The target is a CheW-like domain-containing protein from Gammaproteobacteria, shown here as a sequence that may cover just one domain. Its binding site is a largely hydrophobic surface of strands and loops, bordered by polar side chains and a helical stretch near the C-terminus.

Target sequence: MSDTDVLPEAVNEQSNSQDLGAWILPISAQTNVAVGKYELKYIEYINHCVSLPGLPAFCEQGFIWRNRFIPVLDIHSLVTRRRIPTTDKEQLAAIVAYENTQGKVSMGAILLRGVPKLSSVKPAQSAPLVSLAPEFQLLSQAAFKDGDNLYPVLDLPGLFNRTPVDLLSVH

The starting design is a 67-residue minibinder that lays two helices across this site.

Starting sequence: LLTFEEMQEILEKAIEEELKEEEEEEEEEDEEEKEELLEERRERVLEEAREFLKLFAEWFEQQEKKQ

A model of the two together, with the target as the first chain:
Amino acid sequence: MSDTDVLPEAVNEQSNSQDLGAWILPISAQTNVAVGKYELKYIEYINHCVSLPGLPAFCEQGFIWRNRFIPVLDIHSLVTRRRIPTTDKEQLAAIVAYENTQGKVSMGAILLRGVPKLSSVKPAQSAPLVSLAPEFQLLSQAAFKDGDNLYPVLDLPGLFNRTPVDLLSVH
Amino acid sequence: LLTFEEMQEILEKAIEEELKEEEEEEEEEDEEEKEELLEERRERVLEEAREFLKLFAEWFEQQEKKQ
């Protein structure tokens, strides 16, 4: 019954035309992040992985998908500064769109550790970036609350266009 | 520790191997059209990978400084 938001308040034109959609992305069993509704393009299993063992743990992978090279980011690994052991199971990823430094749309992948959920976000749910845990504050463009949960909205260009030196200096 | 050039070579070789495996699985009736499509795919994927790797040039430089 809570699933009746398949048509999320579209009939409430006064406020709902201004509502934002967000995908909630599980990056670990305990932690979720968010991206904009139209930033998530696909959810895919990674099965043609290219490993880059000389890079930092959070970005050791890329994969070839639909004739594209897609860089893979493990956000949980990035924020914890740890290599996160995985099983031999196929890895699930969110394929997201972002604007590269040349103003063109590029795609990247964010490792998932659960099934994404679409949420409708009202302006009143906005939260200040300073309320986020420190490790998320410089990785995020916005934040919102939904019940007791606080979600960082990732800054995708900042994640995919910055060097690992810049990203690892966040804390 | 790997140099930037060594990592670039490793990435390009891994991509070429993965694309070759996909090519062996594909079936196309027109060999000339198939060859042209595969070359365009290879060029695009390698270009995107090279652009990605450019973000790490500073990273490799810093790894050399740390010994």
């Amino acid at each position: 019954m809570s699933d009746t938001d398949v048509l999320p308040e579209a009939v409430n034109e006064q406020s709902n035309s201004q509502d934002l959609g967000a995908w909630i992305l599980p990056i670990s069993a305990q932690t979720n992040v968010a991206v904009g509704k139209y930033e998530l393009k696909y959810i895919e299993y990674i099965n043609h992985c290219v490993s880059l063992p000389g890079l930092p743990a959070f970005c050791e992978q890329g994969f070839i998908w639909r004739n594209r090279f897609i860089p893979v980011l493990d956000i949980h690994s990035l924020v914890t500064r740890r290599r996160i052991p995985t099983t031999d199971k196929e890895q699930l990823a969110a394929i997201v769109a972002y604007e590269n430094t040349q103003g063109k749309v590029s795609m990247g992948a964010i490792l998932l550790r659960g099934v994404p959920k679409l949420s409708s976000v009202k302006p009143a749910q906005s939260a200040p970036l300073v309320s986020l845990a420190p490790e998320f504050q410089l990785l995020s463009q916005a934040a919102f609350k939904d019940g007791d949960n606080l979600y960082p909205v990732l800054d995708l260009p900042g994640l995919f266009n910055r060097t690992p030196v810049d990203l690892l200096s966040v804390h | 520790l790997l140099t930037f050039e060594e990592m670039q070579e490793i990435l390009e070789k891994a991509i070429e191997e993965e694309l070759k495996e996909e090519e062996e699985e594909e079936e196309e009736e027109d060999e000339e059209e198939k060859e042209e499509l595969l070359e365009e795919r290879r060029e695009r994927v390698l270009e995107e990978a090279r652009e990605f790797l450019k973000l790490f040039a500073e990273w490799f430089e810093q790894q050399e400084k740390k010994q």

All structures and binding effects described here come from computation rather than measurement. Each candidate is built from the best design so far, the incumbent, and compared with it.

## Candidate 1: Glu48→Asp

Introduced into the binder's second helix, Glu48→Asp is a predicted improvement for binding. Both side chains form a salt bridge with target Arg68 and a hydrogen bond to the backbone of target Phe69, but aspartate rests against Phe69 instead of Arg68. Binder Ile15 also picks up target Val50. The shorter acid may allow a closer fit, and it is carried forward.

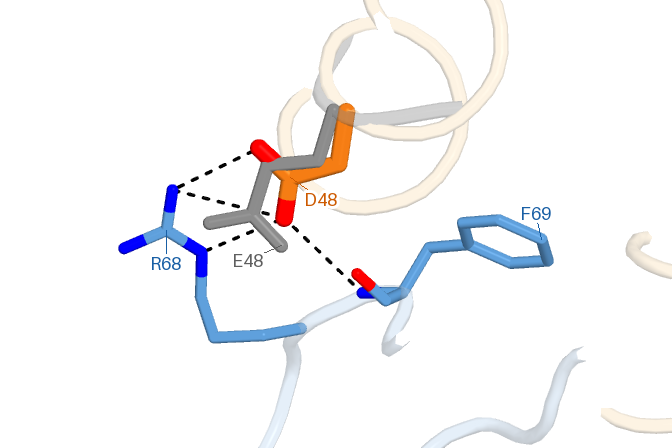
Glu48→Asp beside target Arg68 and Phe69, with the old side chain gray, the new one orange and target residues blue. Here and below, any dashes link polar atoms that lie close in one sampled model; the text counts only contacts that most of the models share.

## Candidate 2: Arg44→Trp, Phe52→Trp, Glu58→Arg

Following Arg44→Trp, Phe52→Trp and Glu58→Arg in the second helix, the binder is predicted to bind about as strongly as before. Trp52 keeps target Phe69 and Pro71 and adds target Leu52 and Leu55. Trp44 removes a like charge near target Arg68 but loses a backbone hydrogen bond, while Arg58 lets go of target Val165. Gains and losses may cancel, and the incumbent stays.

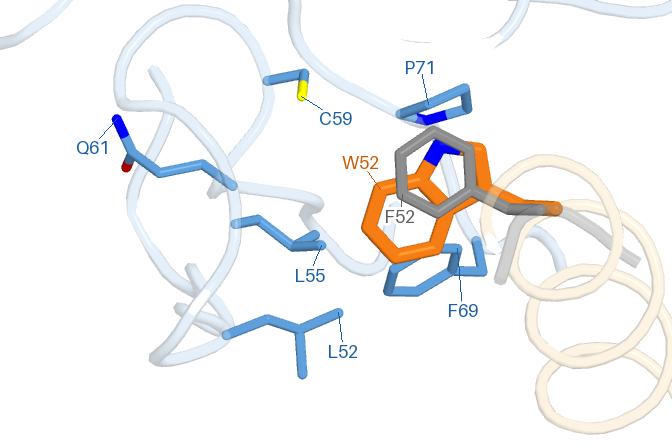
Phe52→Trp among target Leu52, Leu55, Phe69 and Pro71.

## Candidate 3: Glu58→Pro

Glu58→Pro makes little difference to computed binding. The side chain trades contact with target Val165 for nearby Thr163. Proline usually strains a helix, but no net cost shows here. It is not kept.

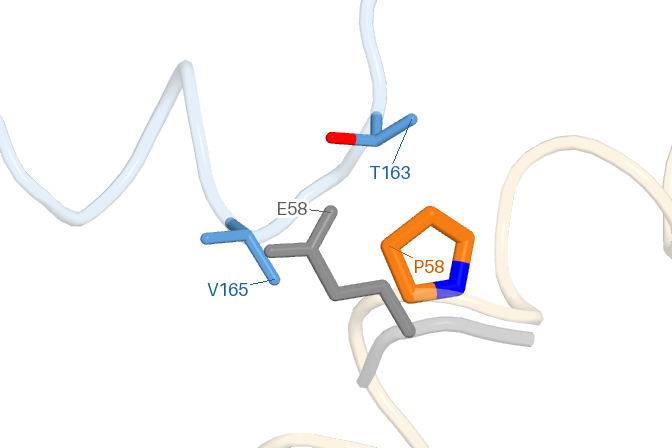
Glu58→Pro near target Thr163 and Val165.

## Candidate 4: Ile15→Phe, Arg41→Gln, Glu58→Pro

As a result of Ile15→Phe, Arg41→Gln and Glu58→Pro, predicted affinity decreases. In the first helix, Ile15 sits against target Val50 and Phe69, whereas the bulkier ring meets target Ile64 instead. Gln41 loses a hydrogen bond to target Asn67, and Pro58 has no lasting contact. Since proline alone is neutral, the other two are likelier causes, though neither is isolated. All three are dropped.

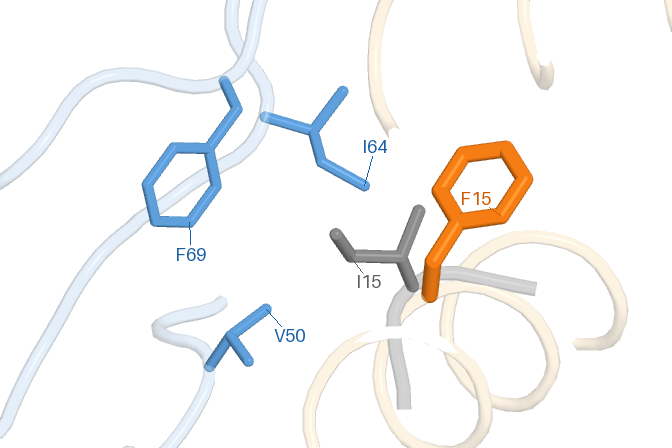
Ile15→Phe with target Val50, Ile64 and Phe69.

## Candidate 5: Gln62→Asn

With Gln62→Asn, modelled binding stays roughly put. Glutamine, late in the second helix, touches target Val165, which the shorter asparagine no longer holds. That contact seems to matter little, and the incumbent remains.

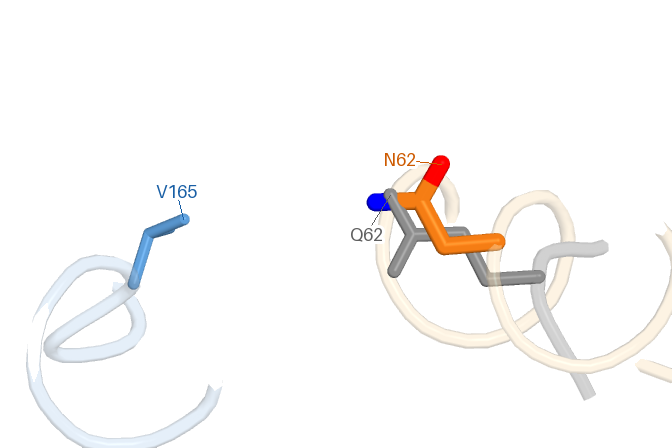
Gln62→Asn near target Val165.

## Candidate 6: Leu55→Gln

The binder's Leu55→Gln variant has predicted binding on par with the incumbent's. Leucine only grazes the target from Phe160 to Pro164, while glutamine hydrogen-bonds to the backbone of target Phe160, Arg162 and Thr163. Those bonds may merely repay the cost of taking polar groups out of water. Leucine stays.

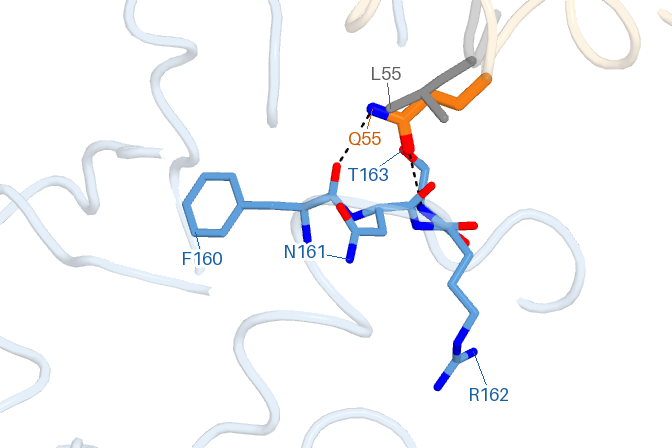
Binder Leu55→Gln alongside target Phe160, Asn161, Arg162 and Thr163.

## Candidate 7: Leu53→Arg

Introduced into the second helix, Leu53→Arg is a large setback for predicted binding. Leucine only brushes target Leu55, yet the arginine variant cannot be placed reliably on the target. So light a contact does not explain the loss, though a charge may sit badly beside this hydrophobic patch. The substitution is discarded.

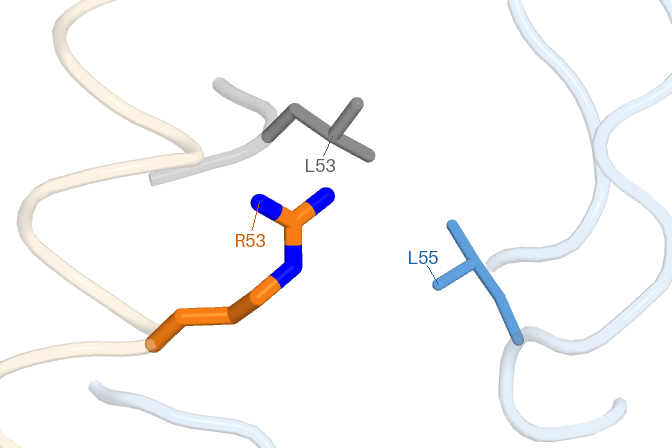
Leu53→Arg near target Leu55, with the variant laid onto the incumbent's pose.

## Candidate 8: Leu2→Ile

Following Leu2→Ile in its N-terminal loop, the binder is expected to bind more strongly. Leucine skims target Pro53 and Gly54, and isoleucine skims only Gly54, so the local contacts explain little. The benefit may be indirect, since binder Trp59 now packs against target Gly54 and Leu55. Ile2 joins Asp48 in the incumbent.

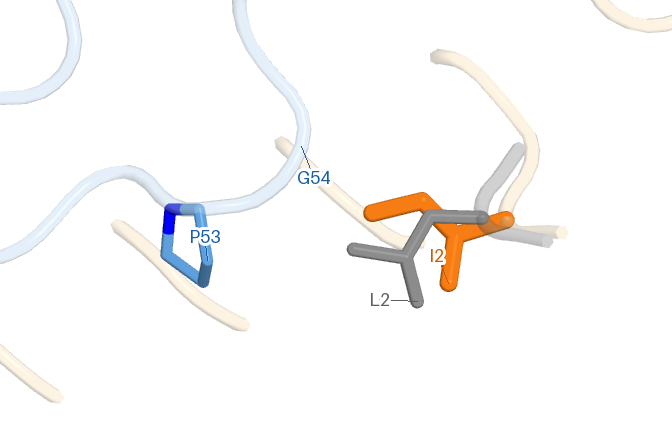
Leu2→Ile beside target Pro53 and Gly54.

## Candidate 9: Glu18→Met, Leu53→Tyr, Phe56→Leu

Together, Glu18→Met, Leu53→Tyr and Phe56→Leu make computed binding much weaker. Met18 adds target Cys49 and Val50 to its neighbours, but the second helix gives up packing. Tyr53 loses target Leu55, and the smaller Leu56 loses target Pro56 and Cys59. Poorer coverage of that loop is a plausible cause, although the effects cannot be separated. None is kept.

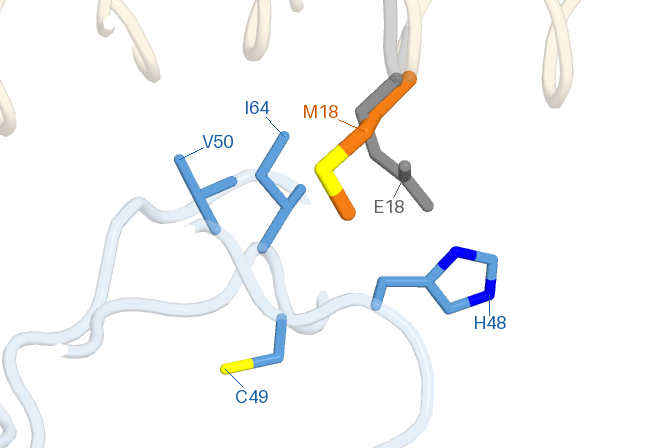
Glu18→Met with target His48, Cys49, Val50 and Ile64.

## Candidate 10: Val45→Ala, Asp48→Ala

As a result of Val45→Ala and Asp48→Ala, predicted affinity falls sharply, and no dependable binding arrangement emerges. In the incumbent, Val45 nestles among target Ile64, Asn67, Arg68 and Phe69, while Asp48 supplies its salt bridge and backbone hydrogen bond. Alanine is too small for the first job and lacks the charge for the second, so either loss could be responsible. The incumbent stands.

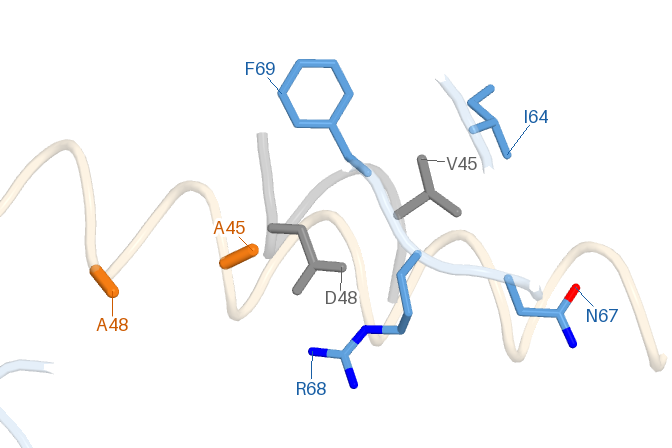
Val45→Ala and Asp48→Ala, overlaid on the incumbent's pose, with target Ile64, Asn67, Arg68 and Phe69.

## Candidate 11: Asp48→Arg, Leu55→Val

With Asp48→Arg and Leu55→Val in the binder, modelled binding goes down steeply, leaving its placement uncertain. Arg48 would face target Arg68 with a like charge where there was a salt bridge. That seems the likelier problem, since binder position 55 makes only glancing contact and tolerates glutamine. Both substitutions are rejected.

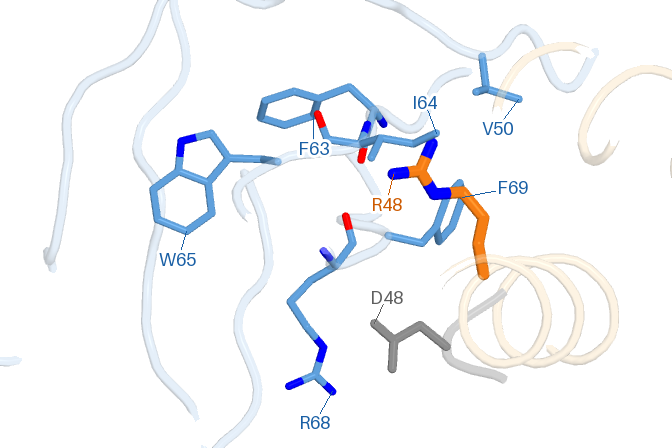
Asp48→Arg, superimposed on the incumbent's pose, near target Ile64, Arg68 and Phe69.

## Candidate 12: Leu11→Phe, Glu18→Gln, Phe52→Val

For the variant carrying Leu11→Phe, Glu18→Gln and Phe52→Val, predicted binding is stronger than the incumbent's. Phe11 retains target Leu52 and Phe69 and extends to Val50, while Gln18 hydrogen-bonds to the backbone of target His48. Val52 gives up target Leu55 but keeps Phe69 and Pro71.

Elsewhere, binder Ile2, Met7 and Ile10 settle against target Pro53, as binder Phe56 and Trp59 shed some contacts. Shifting bulk from the second helix to the first may seat the pair better, but the credit belongs to the set. All three are carried forward.

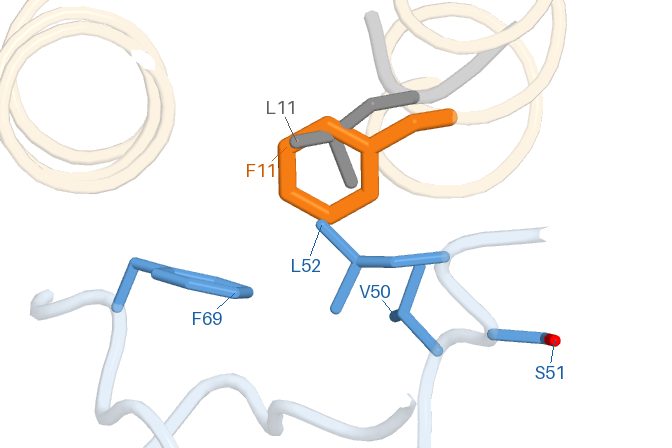
Leu11→Phe among target Val50, Ser51, Leu52 and Phe69.

## Candidate 13: Glu22→Ile, Arg44→Leu

Introduced together, Glu22→Ile and Arg44→Leu are an improvement for computed binding. Glu22 hardly reaches target Ile64, whereas isoleucine packs against both it and target His48. Leu44 lies against target Asn67 instead of Arg68, taking a positive charge away from that arginine. Binder Gln18 shifts its hydrogen bond from the backbone to the side chain of target His48, where binder Glu25 joins it. Added packing and reduced repulsion may both help, and the pair enters the incumbent.

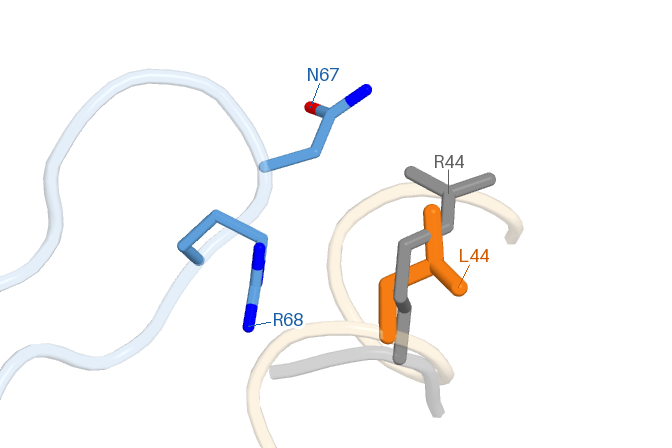
Arg44→Leu beside target Asn67 and Arg68.

## Candidate 14: Ala14→Asn

Following Ala14→Asn, the binder is predicted to bind far more weakly, with no convincing position on the target. This first-helix alanine makes only faint contact with target Val50. A larger, polar side chain probably fits poorly so close to a hydrophobic surface. Alanine stays.

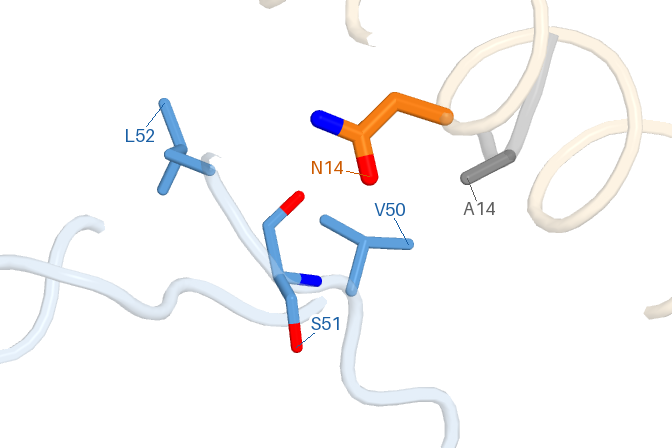
Ala14→Asn, laid onto the incumbent's pose, near target Val50, Ser51 and Leu52.

## Candidate 15: Ala49→Val

Ala49→Val makes modelled binding much weaker. In the second helix, alanine lies directly against target Phe69, and with valine no trustworthy complex is found. Both are hydrophobic, so shape is the likely issue: the branched side chain may crowd the ring, and it also suits a helix less well. Valine is dropped.

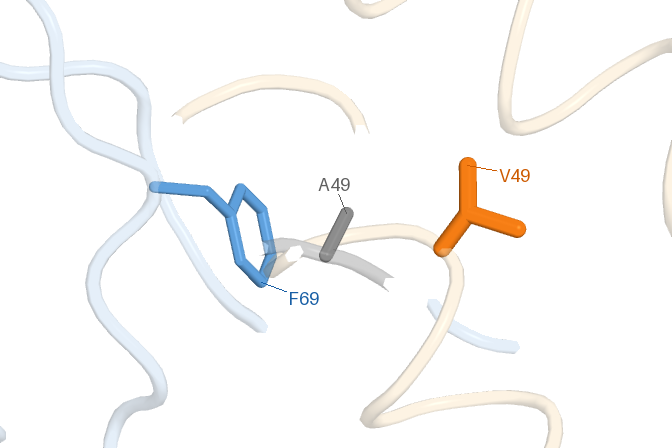
Ala49→Val, overlaid on the incumbent's pose, beside target Phe69.

## Candidate 16: Ala14→Asn, Ile15→Thr, Glu17→Lys

As a result of Ala14→Asn, Ile15→Thr and Glu17→Lys, expected affinity decreases greatly, and the binder's placement is unresolved. Thr15 would bring a hydroxyl to where isoleucine covers target Val50 and Phe69, while Glu17 has no regular contact to lose. Asn14 causes a large drop alone and could account for this one. The incumbent is unchanged.

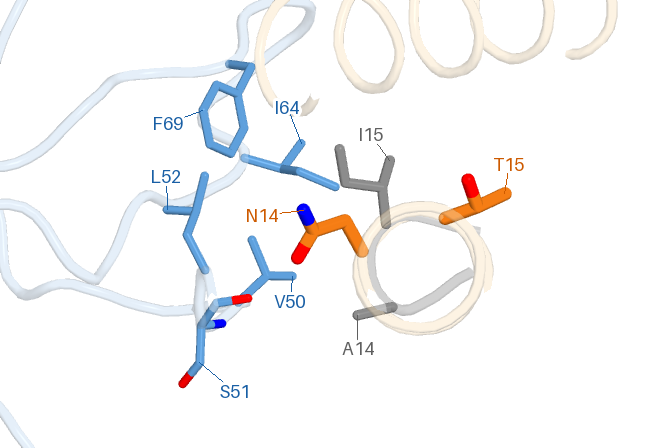
Ile15→Thr and Ala14→Asn, superimposed on the incumbent's pose, with target Val50, Leu52, Ile64 and Phe69.

## Candidate 17: Ala14→Asn, Glu51→Ala

With Ala14→Asn and Glu51→Ala, predicted binding goes far down, again without a reliable bound structure. Binder Glu51 only just meets target Gln102, and trimming it does not offset the presumed misfit of Asn14 near target Val50. Its separate effect remains unknown, and neither substitution is kept.

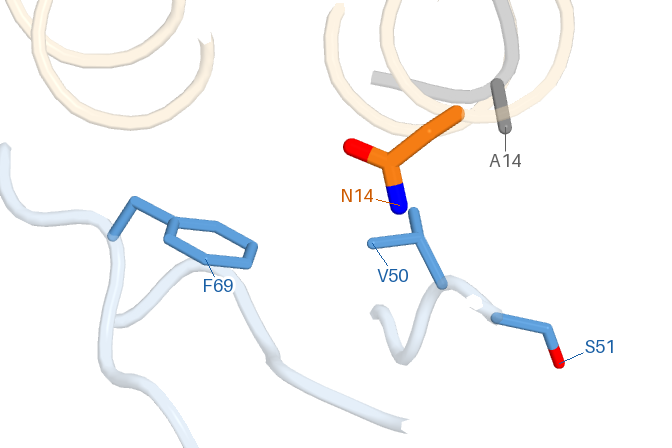
Ala14→Asn, laid onto the incumbent's pose, with target Val50, Ser51 and Phe69.

## Candidate 18: Ile2→Thr, Glu51→Arg, Val52→Ile

The variant with Ile2→Thr, Glu51→Arg and Val52→Ile has weaker computed binding than the incumbent. Arg51 reaches out to hydrogen-bond with target Tyr98 and Ser106 and rests on Asn100. However, Thr2 gives up close packing with target Pro53 and Gly54, Ile52 loses target Phe69, and binder Ile15 loses target Val50. The new polar contacts apparently do not make up for the lost packing, so the incumbent stays.

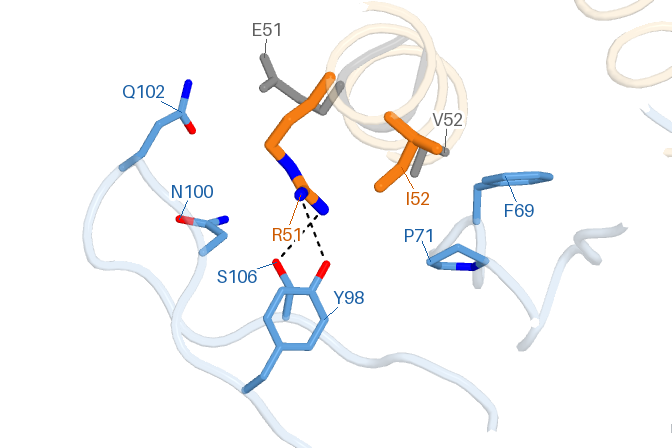
Glu51→Arg and Val52→Ile with target Phe69, Pro71, Tyr98, Asn100 and Ser106.

## What the target wants

The best design overall is candidate 13, predicted to bind far better than the starting design and with a confidently modelled interface. It carries Leu2→Ile, Leu11→Phe, Glu18→Gln, Glu22→Ile, Arg44→Leu, Glu48→Asp and Phe52→Val.

Final sequence: LITFEEMQEIFEKAIEEQLKEIEEEEEEEDEEEKEELLEERRELVLEDAREVLKLFAEWFEQQEKKQ

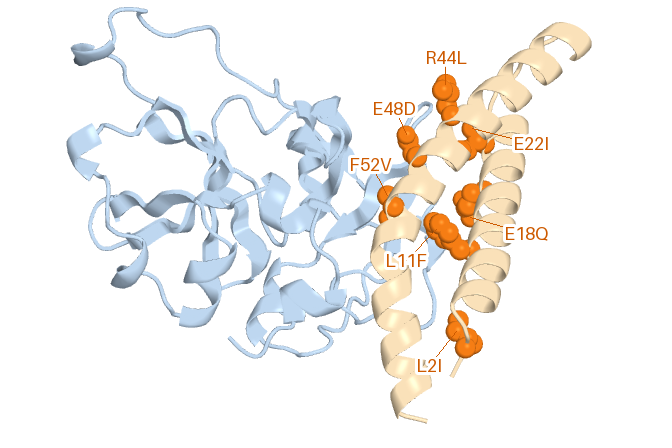
The final complex, with the target pale blue, the binder pale orange and side chains that differ from the start as orange spheres.

The predictions favor a closely fitted hydrophobic face over target Val50, Leu52, Ile64 and Phe69, supplied by binder Phe11, Ile15, Val45 and Val52, with small alanines at positions 14 and 49. Beside that face they favor a short acid at binder position 48, engaging target Arg68 and the Phe69 backbone.

At one end, binder Ile2 and the aromatic Phe56, Trp59 and Phe60 cover the target loop from Leu52 to Pro56, with Trp59 also reaching the target's C-terminal helix. At the other, the favored design has nonpolar Ile22 and Leu44, with Gln18 and Glu25 hydrogen-bonding to target His48. The substitutions at binder positions 11, 18, 22, 44 and 52 are supported only in combination.

The predictions argue against asparagine at binder position 14, valine at 49 and arginine at 53, and against combinations that remove the acid at 48 or thin the hydrophobic packing. Extra hydrogen bonds from the rim, at binder positions 51 and 55, bring no net predicted gain in the candidates tried, so preserving the central fit comes first.